# Shaping a minibinder against RelE

An isoleucine sits on a helical face of the bacterial addiction module toxin RelE, a greasy side chain on a surface otherwise rich in charges. That face is the target of a 69-residue minibinder.

Target sequence: MYKLLISDRARKELKKISRLHQEAIITALVEIKSDPLSGKPLKRELTGRISYRVGVYRIIYKINKLDKTIQIMTAGHRSIVYN

Starting binder: QSAFLSAREYAEAIAEAIKSIYKEGRGEEAEKLAEEVLEELEEESGPSKKYIEEIILYIQIFLEDELEQ

Folding the sequences together gives this model.
Amino acid sequence: MYKLLISDRARKELKKISRLHQEAIITALVEIKSDPLSGKPLKRELTGRISYRVGVYRIIYKINKLDKTIQIMTAGHRSIVYN
Amino acid sequence: QSAFLSAREYAEAIAEAIKSIYKEGRGEEAEKLAEEVLEELEEESGPSKKYIEEIILYIQIFLEDELEQ
Repeated sequence: MYKLLISDRARKELKKISRLHQEAIITALVEIKSDPLSGKPLKRELTGRISYRVGVYRIIYKINKLDKTIQIMTAGHRSIVYN
Repeated sequence: QSAFLSAREYAEAIAEAIKSIYKEGRGEEAEKLAEEVLEELEEESGPSKKYIEEIILYIQIFLEDELEQ
């Protein structure tokens, strides 16, 4: 079973979001933990990262198969999360 | 049936109970209760497992800072 690690950056970004969207993102994090390959692999300079869609928000994460960890790198509105 | 609080509501109720113990000057008991509650939640299985995992994540992401006082 993969262990989910929330980065300080992602944690700070999640605290800025409304409570309604925080609840949806928490549900998505549980889904990512149970099925890490459900997101969309990113390309080019973001290769190795995966994006999970939650309405207008995106959760960006990496999978470390050696450590069996999922690192949540950032989360936020789709207009800013890839920058 | 709507027998559950939302994960957020449950997480907030747990944090409030622990903070109440801290306010009584019983910090070590509050820490032990927090560990026991998280342990019991992690041991749950079956159809409520997703809901329990949401409670734990909410506590870890949003409420841990409140419990360190």

Every structure here is predicted, and every binding outcome is computed from those structures rather than measured.

At the start, the binder's third helix lies across that isoleucine, the target's Ile26. Each variant changes the working design, meaning the best binder so far.

## 1. Positions 24, 61 and 64

The changes are glutamate 24 to glutamine, isoleucine 61 to leucine and glutamate 64 to glycine. Ile61, in the third helix, contacts the target's Ile6, Leu14 and Arg11. Glu64 grazes Arg11, and Glu24 has no steady partner.

Predicted binding strength is higher, so this becomes the working design. Leu61 rests against the target's Arg11 and Lys15. The binder's Gln60 gains hydrogen bonds to the backbone of target Leu4 and Ile6, and its Glu42 pairs with target Lys33, though its Phe62 loses contacts. Leucine may let the helix settle differently, but no change is isolated.

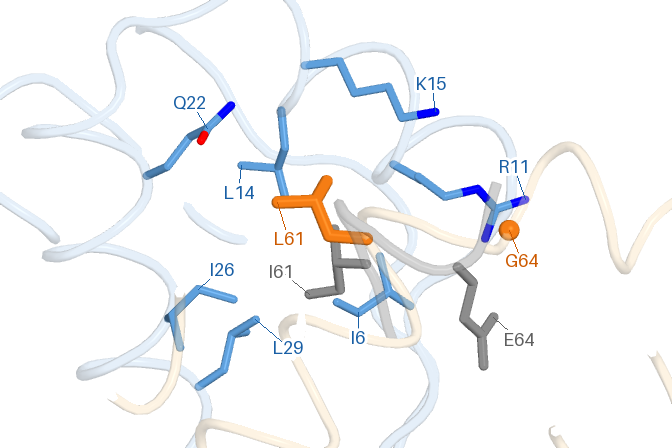
Isoleucine 61 to leucine and glutamate 64 to glycine, with old side chains gray, new ones orange, and target residues including Arg11, Leu14 and Lys15 blue. In every panel, a dashed line is a polar contact in that particular model; only those that persist from model to model count as bonds in the text.

## 2. Positions 54, 61 and 65

This variant changes glutamate 54 to phenylalanine, leucine 61 to glutamate and aspartate 65 to alanine. Glu54 meets the target's Ile26 and Thr27, while Leu61 and Asp65 engage its Arg11 and Lys15.

The computed binding call is a large loss. No reliable complex emerges, and the changes are dropped. Putting a charge in leucine's place is one plausible cause.

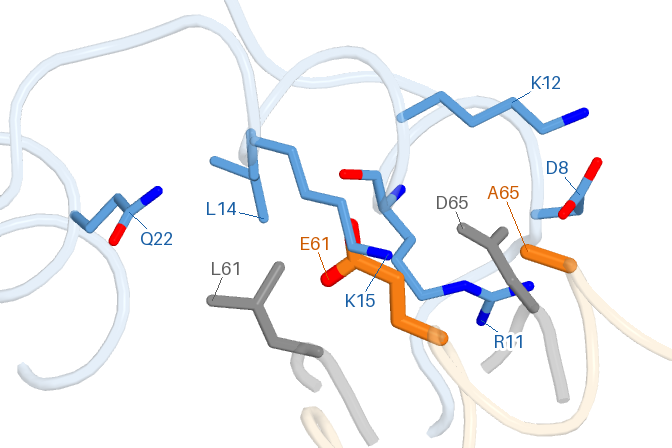
Leucine 61 to glutamate and aspartate 65 to alanine, overlaid on the earlier pose near target Arg11 and Lys15.

## 3. Position 68

The only change is glutamate 68 to asparagine, in the binder's tail, where Glu68 brushes the target's Asp8 and Arg11.

Relative to the working design, this is predicted to favor complex formation, and it is kept. Asn68 has no lasting contact, but the binder's Leu61 now reaches target Leu14, and its Asp65 parts from target Asp8 and Arg11. Less negative charge near Asp8 may help.

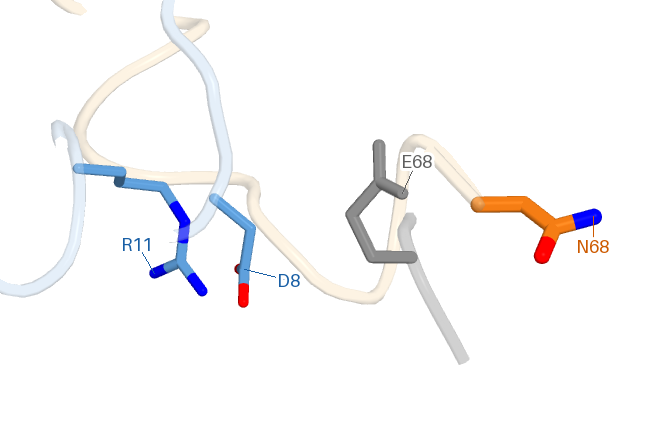
Glutamate 68 to asparagine, with target Asp8 and Arg11.

## 4. Positions 12, 60 and 61

Next come glutamate 12 to tryptophan, glutamine 60 to glutamate and leucine 61 to tyrosine. Glu12 skims the target's Arg19, Gln60 bonds to its strand backbone, and Leu61 sits against its Leu14 and Lys15.

In the prediction, these changes render the binder far less potent at binding, and they are discarded. The model cannot place the variant with confidence. Glutamate lacks glutamine's hydrogen-bond donor and tyrosine may be too bulky, so either could contribute.

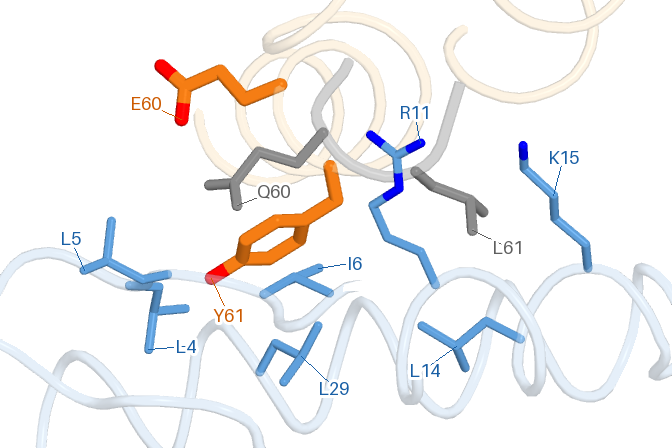
Leucine 61 to tyrosine and glutamine 60 to glutamate, with target Leu4, Ile6 and Leu14.

## 5. Positions 50, 53 and 67

This variant takes lysine 50 to alanine, glutamate 53 to aspartate and leucine 67 to isoleucine. Lys50 grazes the target's Thr27 and Val30, Glu53 meets Val30 and forms a salt bridge with target Lys33, and Leu67 has no steady contact.

Modelled binding strength is higher, and all three changes carry forward. Asp53 keeps the salt bridge, and the binder's Leu57 gains contact with target Ile6, although its Lys49 nears the like-charged Lys33. These small shifts offer no clear explanation.

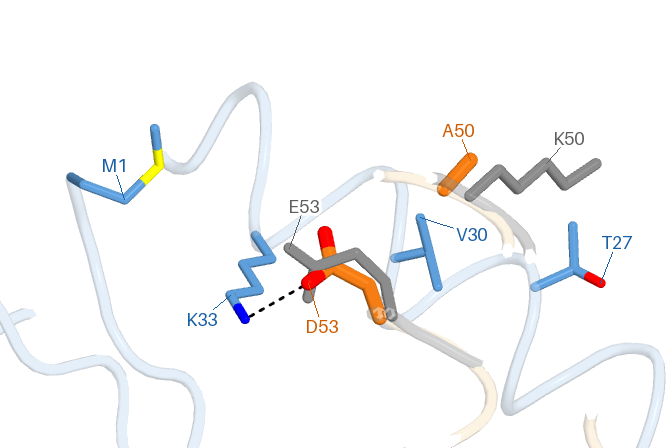
Glutamate 53 to aspartate and lysine 50 to alanine, with target Thr27, Val30 and Lys33.

## 6. Positions 54 and 62

The changes are glutamate 54 to aspartate and phenylalanine 62 to glycine. Glu54 lies against the target's Ile26 and Val30, while Phe62 just reaches its Lys15.

The predicted binding call is a large loss, so neither stays. The binder's placement is uncertain. Both new residues are shorter and poorer helix formers, which could unsettle the third helix.

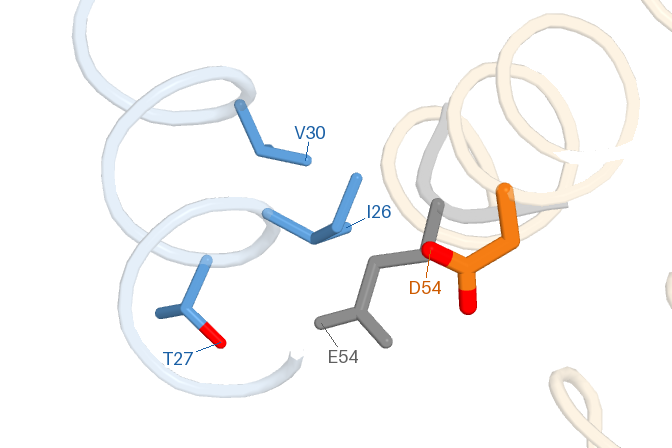
Glutamate 54 to aspartate, overlaid on the earlier pose beside target Ile26, Thr27 and Val30.

## 7. Positions 2, 54 and 58

Here we have serine 2 to phenylalanine, glutamate 54 to lysine and tyrosine 58 to phenylalanine. Glu54 and Tyr58 both lean on the target's Ile26, and Ser2 has no stable partner.

Compared with the working design, the set is expected to favor complex formation, and it is adopted. Lys54 covers Ile26 and hydrogen-bonds to target Thr27, Phe58 spans target Glu23 and Ile26, and Phe2 remains unengaged. Lysine's long stem and polar tip may suit this mixed patch, though credit cannot be assigned to one change.

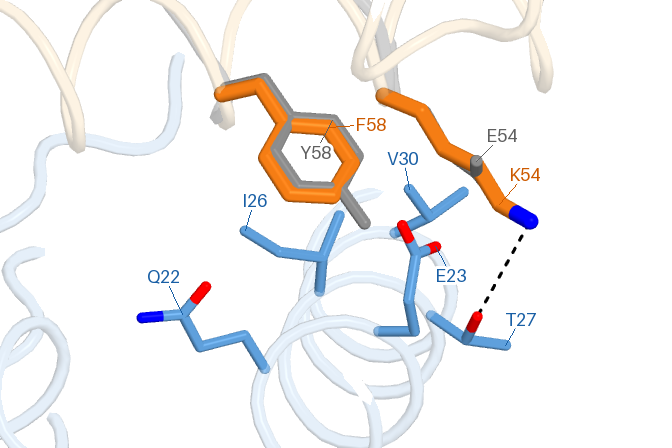
Glutamate 54 to lysine and tyrosine 58 to phenylalanine, with target Glu23, Ile26 and Thr27.

## 8. Positions 61, 62 and 64

This variant changes leucine 61 to phenylalanine, phenylalanine 62 to leucine and glycine 64 to proline. Leu61 nestles among the target's Arg11, Leu14 and Lys15, while the others make only glancing contact.

The changes are predicted to render the binder much less potent at binding, and are set aside. Phe61 still reaches target Leu14, Lys15 and Gln22, but Leu62 and Pro64 hold nothing steadily. The ring may fit poorly, or proline may distort the helix's end.

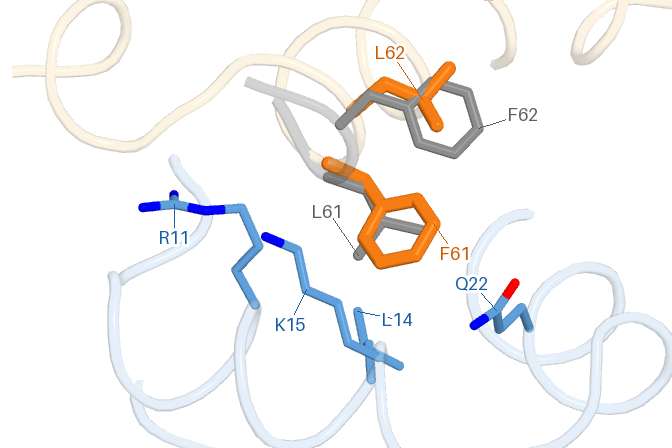
Leucine 61 to phenylalanine and phenylalanine 62 to leucine, with target Leu14, Lys15 and Gln22.

## 9. Positions 57, 58 and 64

The changes are leucine 57 to tryptophan, phenylalanine 58 to tyrosine and glycine 64 to aspartate. Leu57 sits among the target's Leu4, Ile26, Leu29 and Val30. Phe58 covers its Glu23 and Ile26, and Gly64 skims its Arg11.

Computed binding strength is far lower, and the working design stands. No trustworthy arrangement appears. Since earlier working designs tolerate Tyr58, suspicion falls on tryptophan overfilling a hydrophobic patch, or perhaps on Asp64.

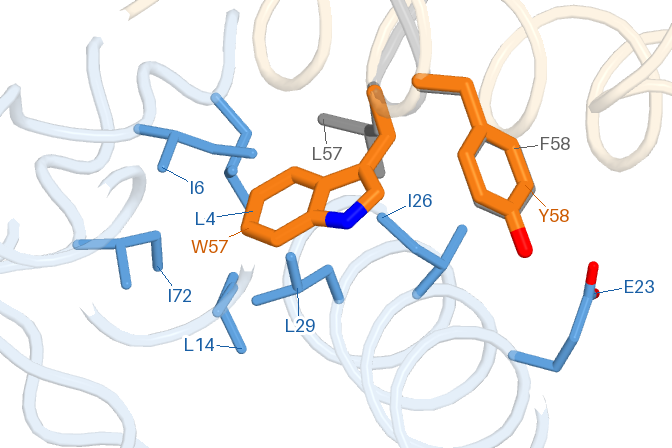
Leucine 57 to tryptophan and phenylalanine 58 to tyrosine, overlaid on the earlier pose with target Leu4, Ile26 and Leu29.

## 10. Position 65

The single change is aspartate 65 to proline. In the current model, Asp65 again forms a salt bridge with the target's Arg11, close to its like-charged Asp8.

The modelled binding call is essentially no change, so aspartate stays. Pro65 rests against Asp8. Losing an attraction and a repulsion together may roughly cancel.

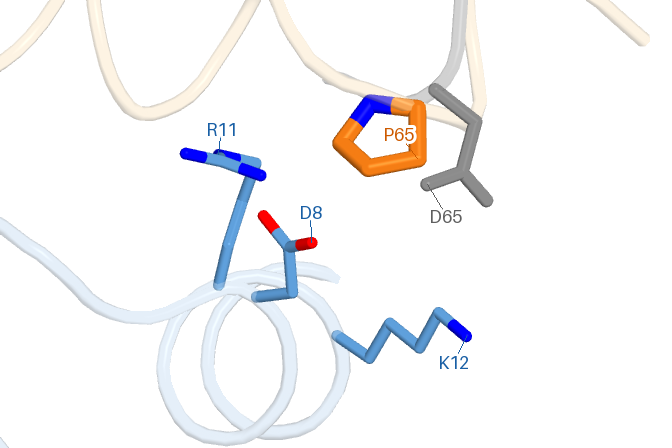
Aspartate 65 to proline, with target Asp8, Arg11 and Lys12.

## 11. Positions 31, 49 and 65

This variant takes glutamate 31 to lysine, lysine 49 to arginine and aspartate 65 to glutamate. Glu31 has no steady contact, Lys49 lies near the target's Lys33, and Asp65 pairs with its Arg11.

Relative to the working design, predicted complex formation is about the same, and nothing carries forward. Arg49 remains a positive charge beside Lys33, and Glu65 loses the salt bridge, suggesting that this bridge is dispensable.

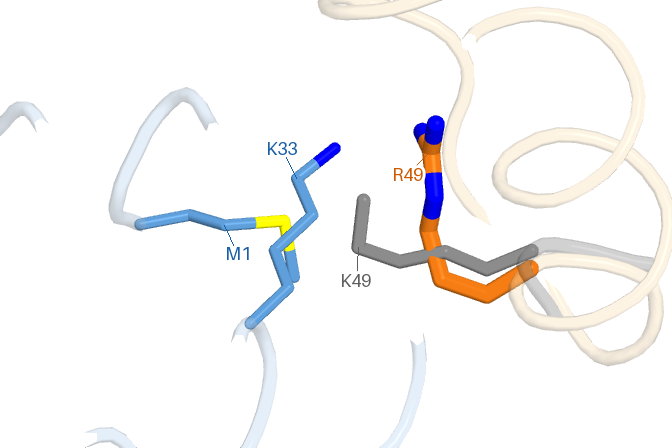
Lysine 49 to arginine, with target Met1 and Lys33.

## 12. Positions 50, 54 and 60

The changes are alanine 50 to lysine, lysine 54 to glutamine and glutamine 60 to glutamate. Ala50 brushes the target's Val30, Lys54 meets its Ile26 and Thr27, and Gln60 bonds to its strand backbone.

Together they render the binder far less potent at binding in the model, and are dropped. Lys50 gains a salt bridge with the target's Glu31, and Gln54 keeps the Thr27 bond. Glu60, however, loses the strand hydrogen bonds, the likeliest cost.

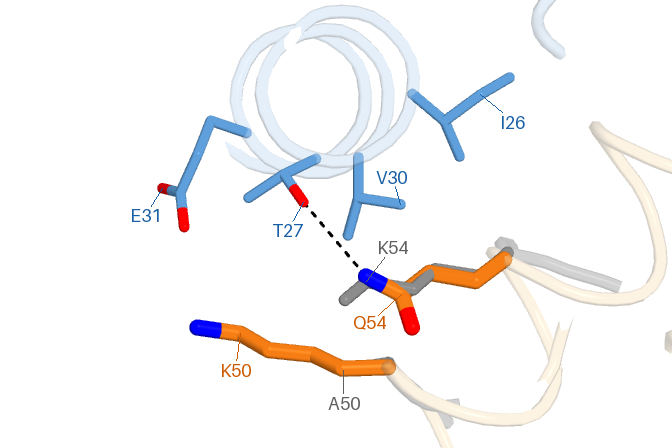
Lysine 54 to glutamine and alanine 50 to lysine, with target Ile26, Thr27, Val30 and Glu31.

## 13. Positions 31 and 65

This variant combines glutamate 31 to lysine with aspartate 65 to proline. The binder's Glu31, in the second helix, has no regular partner, while Asp65 sits by target Asp8 and Arg11.

Predicted binding strength is higher, and the pair joins the working design. Neither new residue holds the target steadily, and each has appeared in a neutral variant. The contacts do not explain this gain.

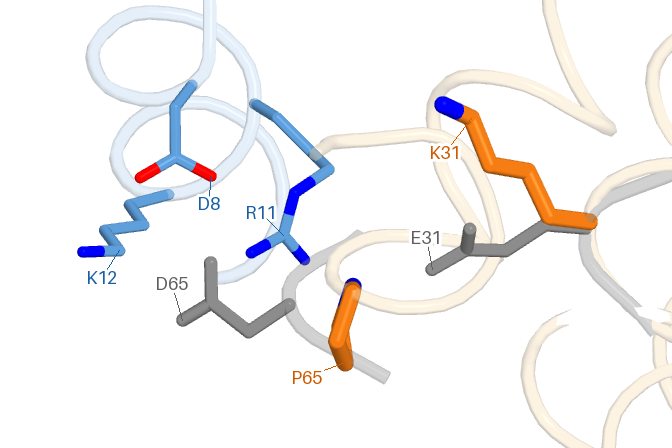
Aspartate 65 to proline and glutamate 31 to lysine, with target Asp8, Arg11 and Lys12.

## 14. Positions 57 and 64

Next are leucine 57 to tyrosine and glycine 64 to serine. Leu57 occupies the hydrophobic patch beside the target's Ile26, and Gly64 grazes its Arg11.

The computed binding call is a large loss, and both changes are rejected. The model finds no convincing fit. As with tryptophan, a large ring at position 57 probably crowds the patch.

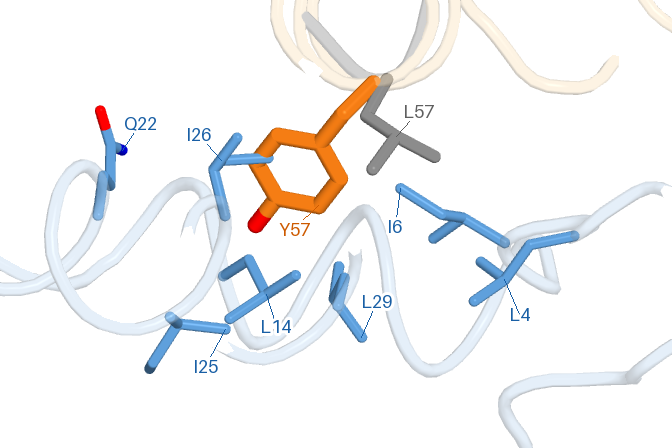
Leucine 57 to tyrosine, overlaid on the earlier pose among target Leu4, Ile6, Ile26 and Leu29.

## 15. Positions 8, 42 and 57

The changes are arginine 8 to asparagine, glutamate 42 to tryptophan and leucine 57 to tyrosine. Arg8 meets the target's Arg19 and Gln22, Glu42 pairs with its Lys33, and Leu57 fills its hydrophobic patch.

Against the working design, the set is predicted to strongly disfavor complex formation, and it is not kept. No dependable complex results. Tyr57 is again a suspect, although the other changes also replace contacting side chains.

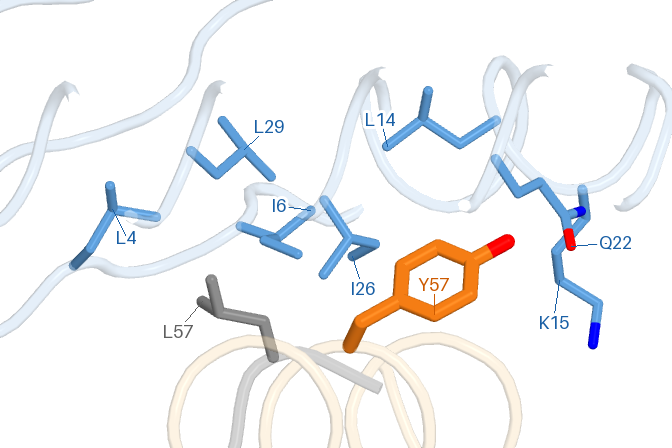
Leucine 57 to tyrosine, overlaid on the earlier pose near target Ile6, Leu14 and Ile26.

## 16. Positions 39 and 60

This variant changes glutamate 39 to tryptophan and glutamine 60 to alanine. Glu39 has no steady contact, while Gln60 hydrogen-bonds to the backbone of target Leu4 and Ile6.

The pair is expected to render the binder much less potent at binding, and is discarded. Trp39 finds no partner, and Ala60 only grazes target Ile6 and Arg11. Losing the strand bonds is the likely reason, consistent with both Glu60 variants.

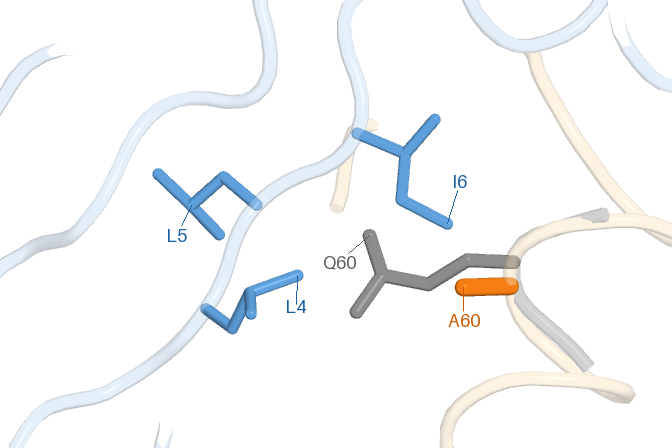
Glutamine 60 to alanine, with target Leu4, Leu5 and Ile6.

## What RelE wants from a binder

The best design is variant 13, predicted to bind far better than the start, with a confidently modelled interface.

Final binder: QFAFLSAREYAEAIAEAIKSIYKQGRGEEAKKLAEEVLEELEEESGPSKAYIDKIILFIQLFLGPEINQ

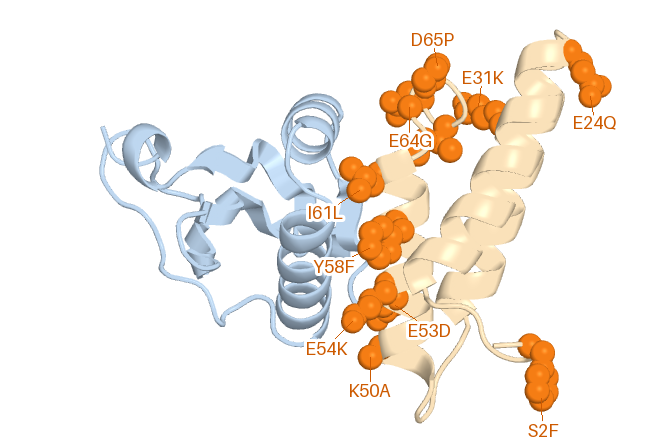
The final complex, with the target pale blue, the binder pale orange and side chains that differ from the start as orange spheres.

The predictions favor an interface carried by the binder's third helix. Leucine at 57 fits among the target's Leu4, Ile26, Leu29 and Val30. Glutamine at 60 offers an amide to the target's strand backbone, and leucine at 61 lies against its Leu14, Lys15 and Gln22.

Around that core, the favored design covers target Ile26 with a long lysine at 54 and a phenylalanine ring at 58, and meets target Lys33 with acidic side chains at 42 and 53. A less acidic tail also seems welcome.

The predictions argue against aromatic rings at 57 or 61, glutamate at 61, glutamate or alanine at 60, and pairing aspartate at 54 with glycine at 62. Each warning is an inference, because these changes all arrive in combinations.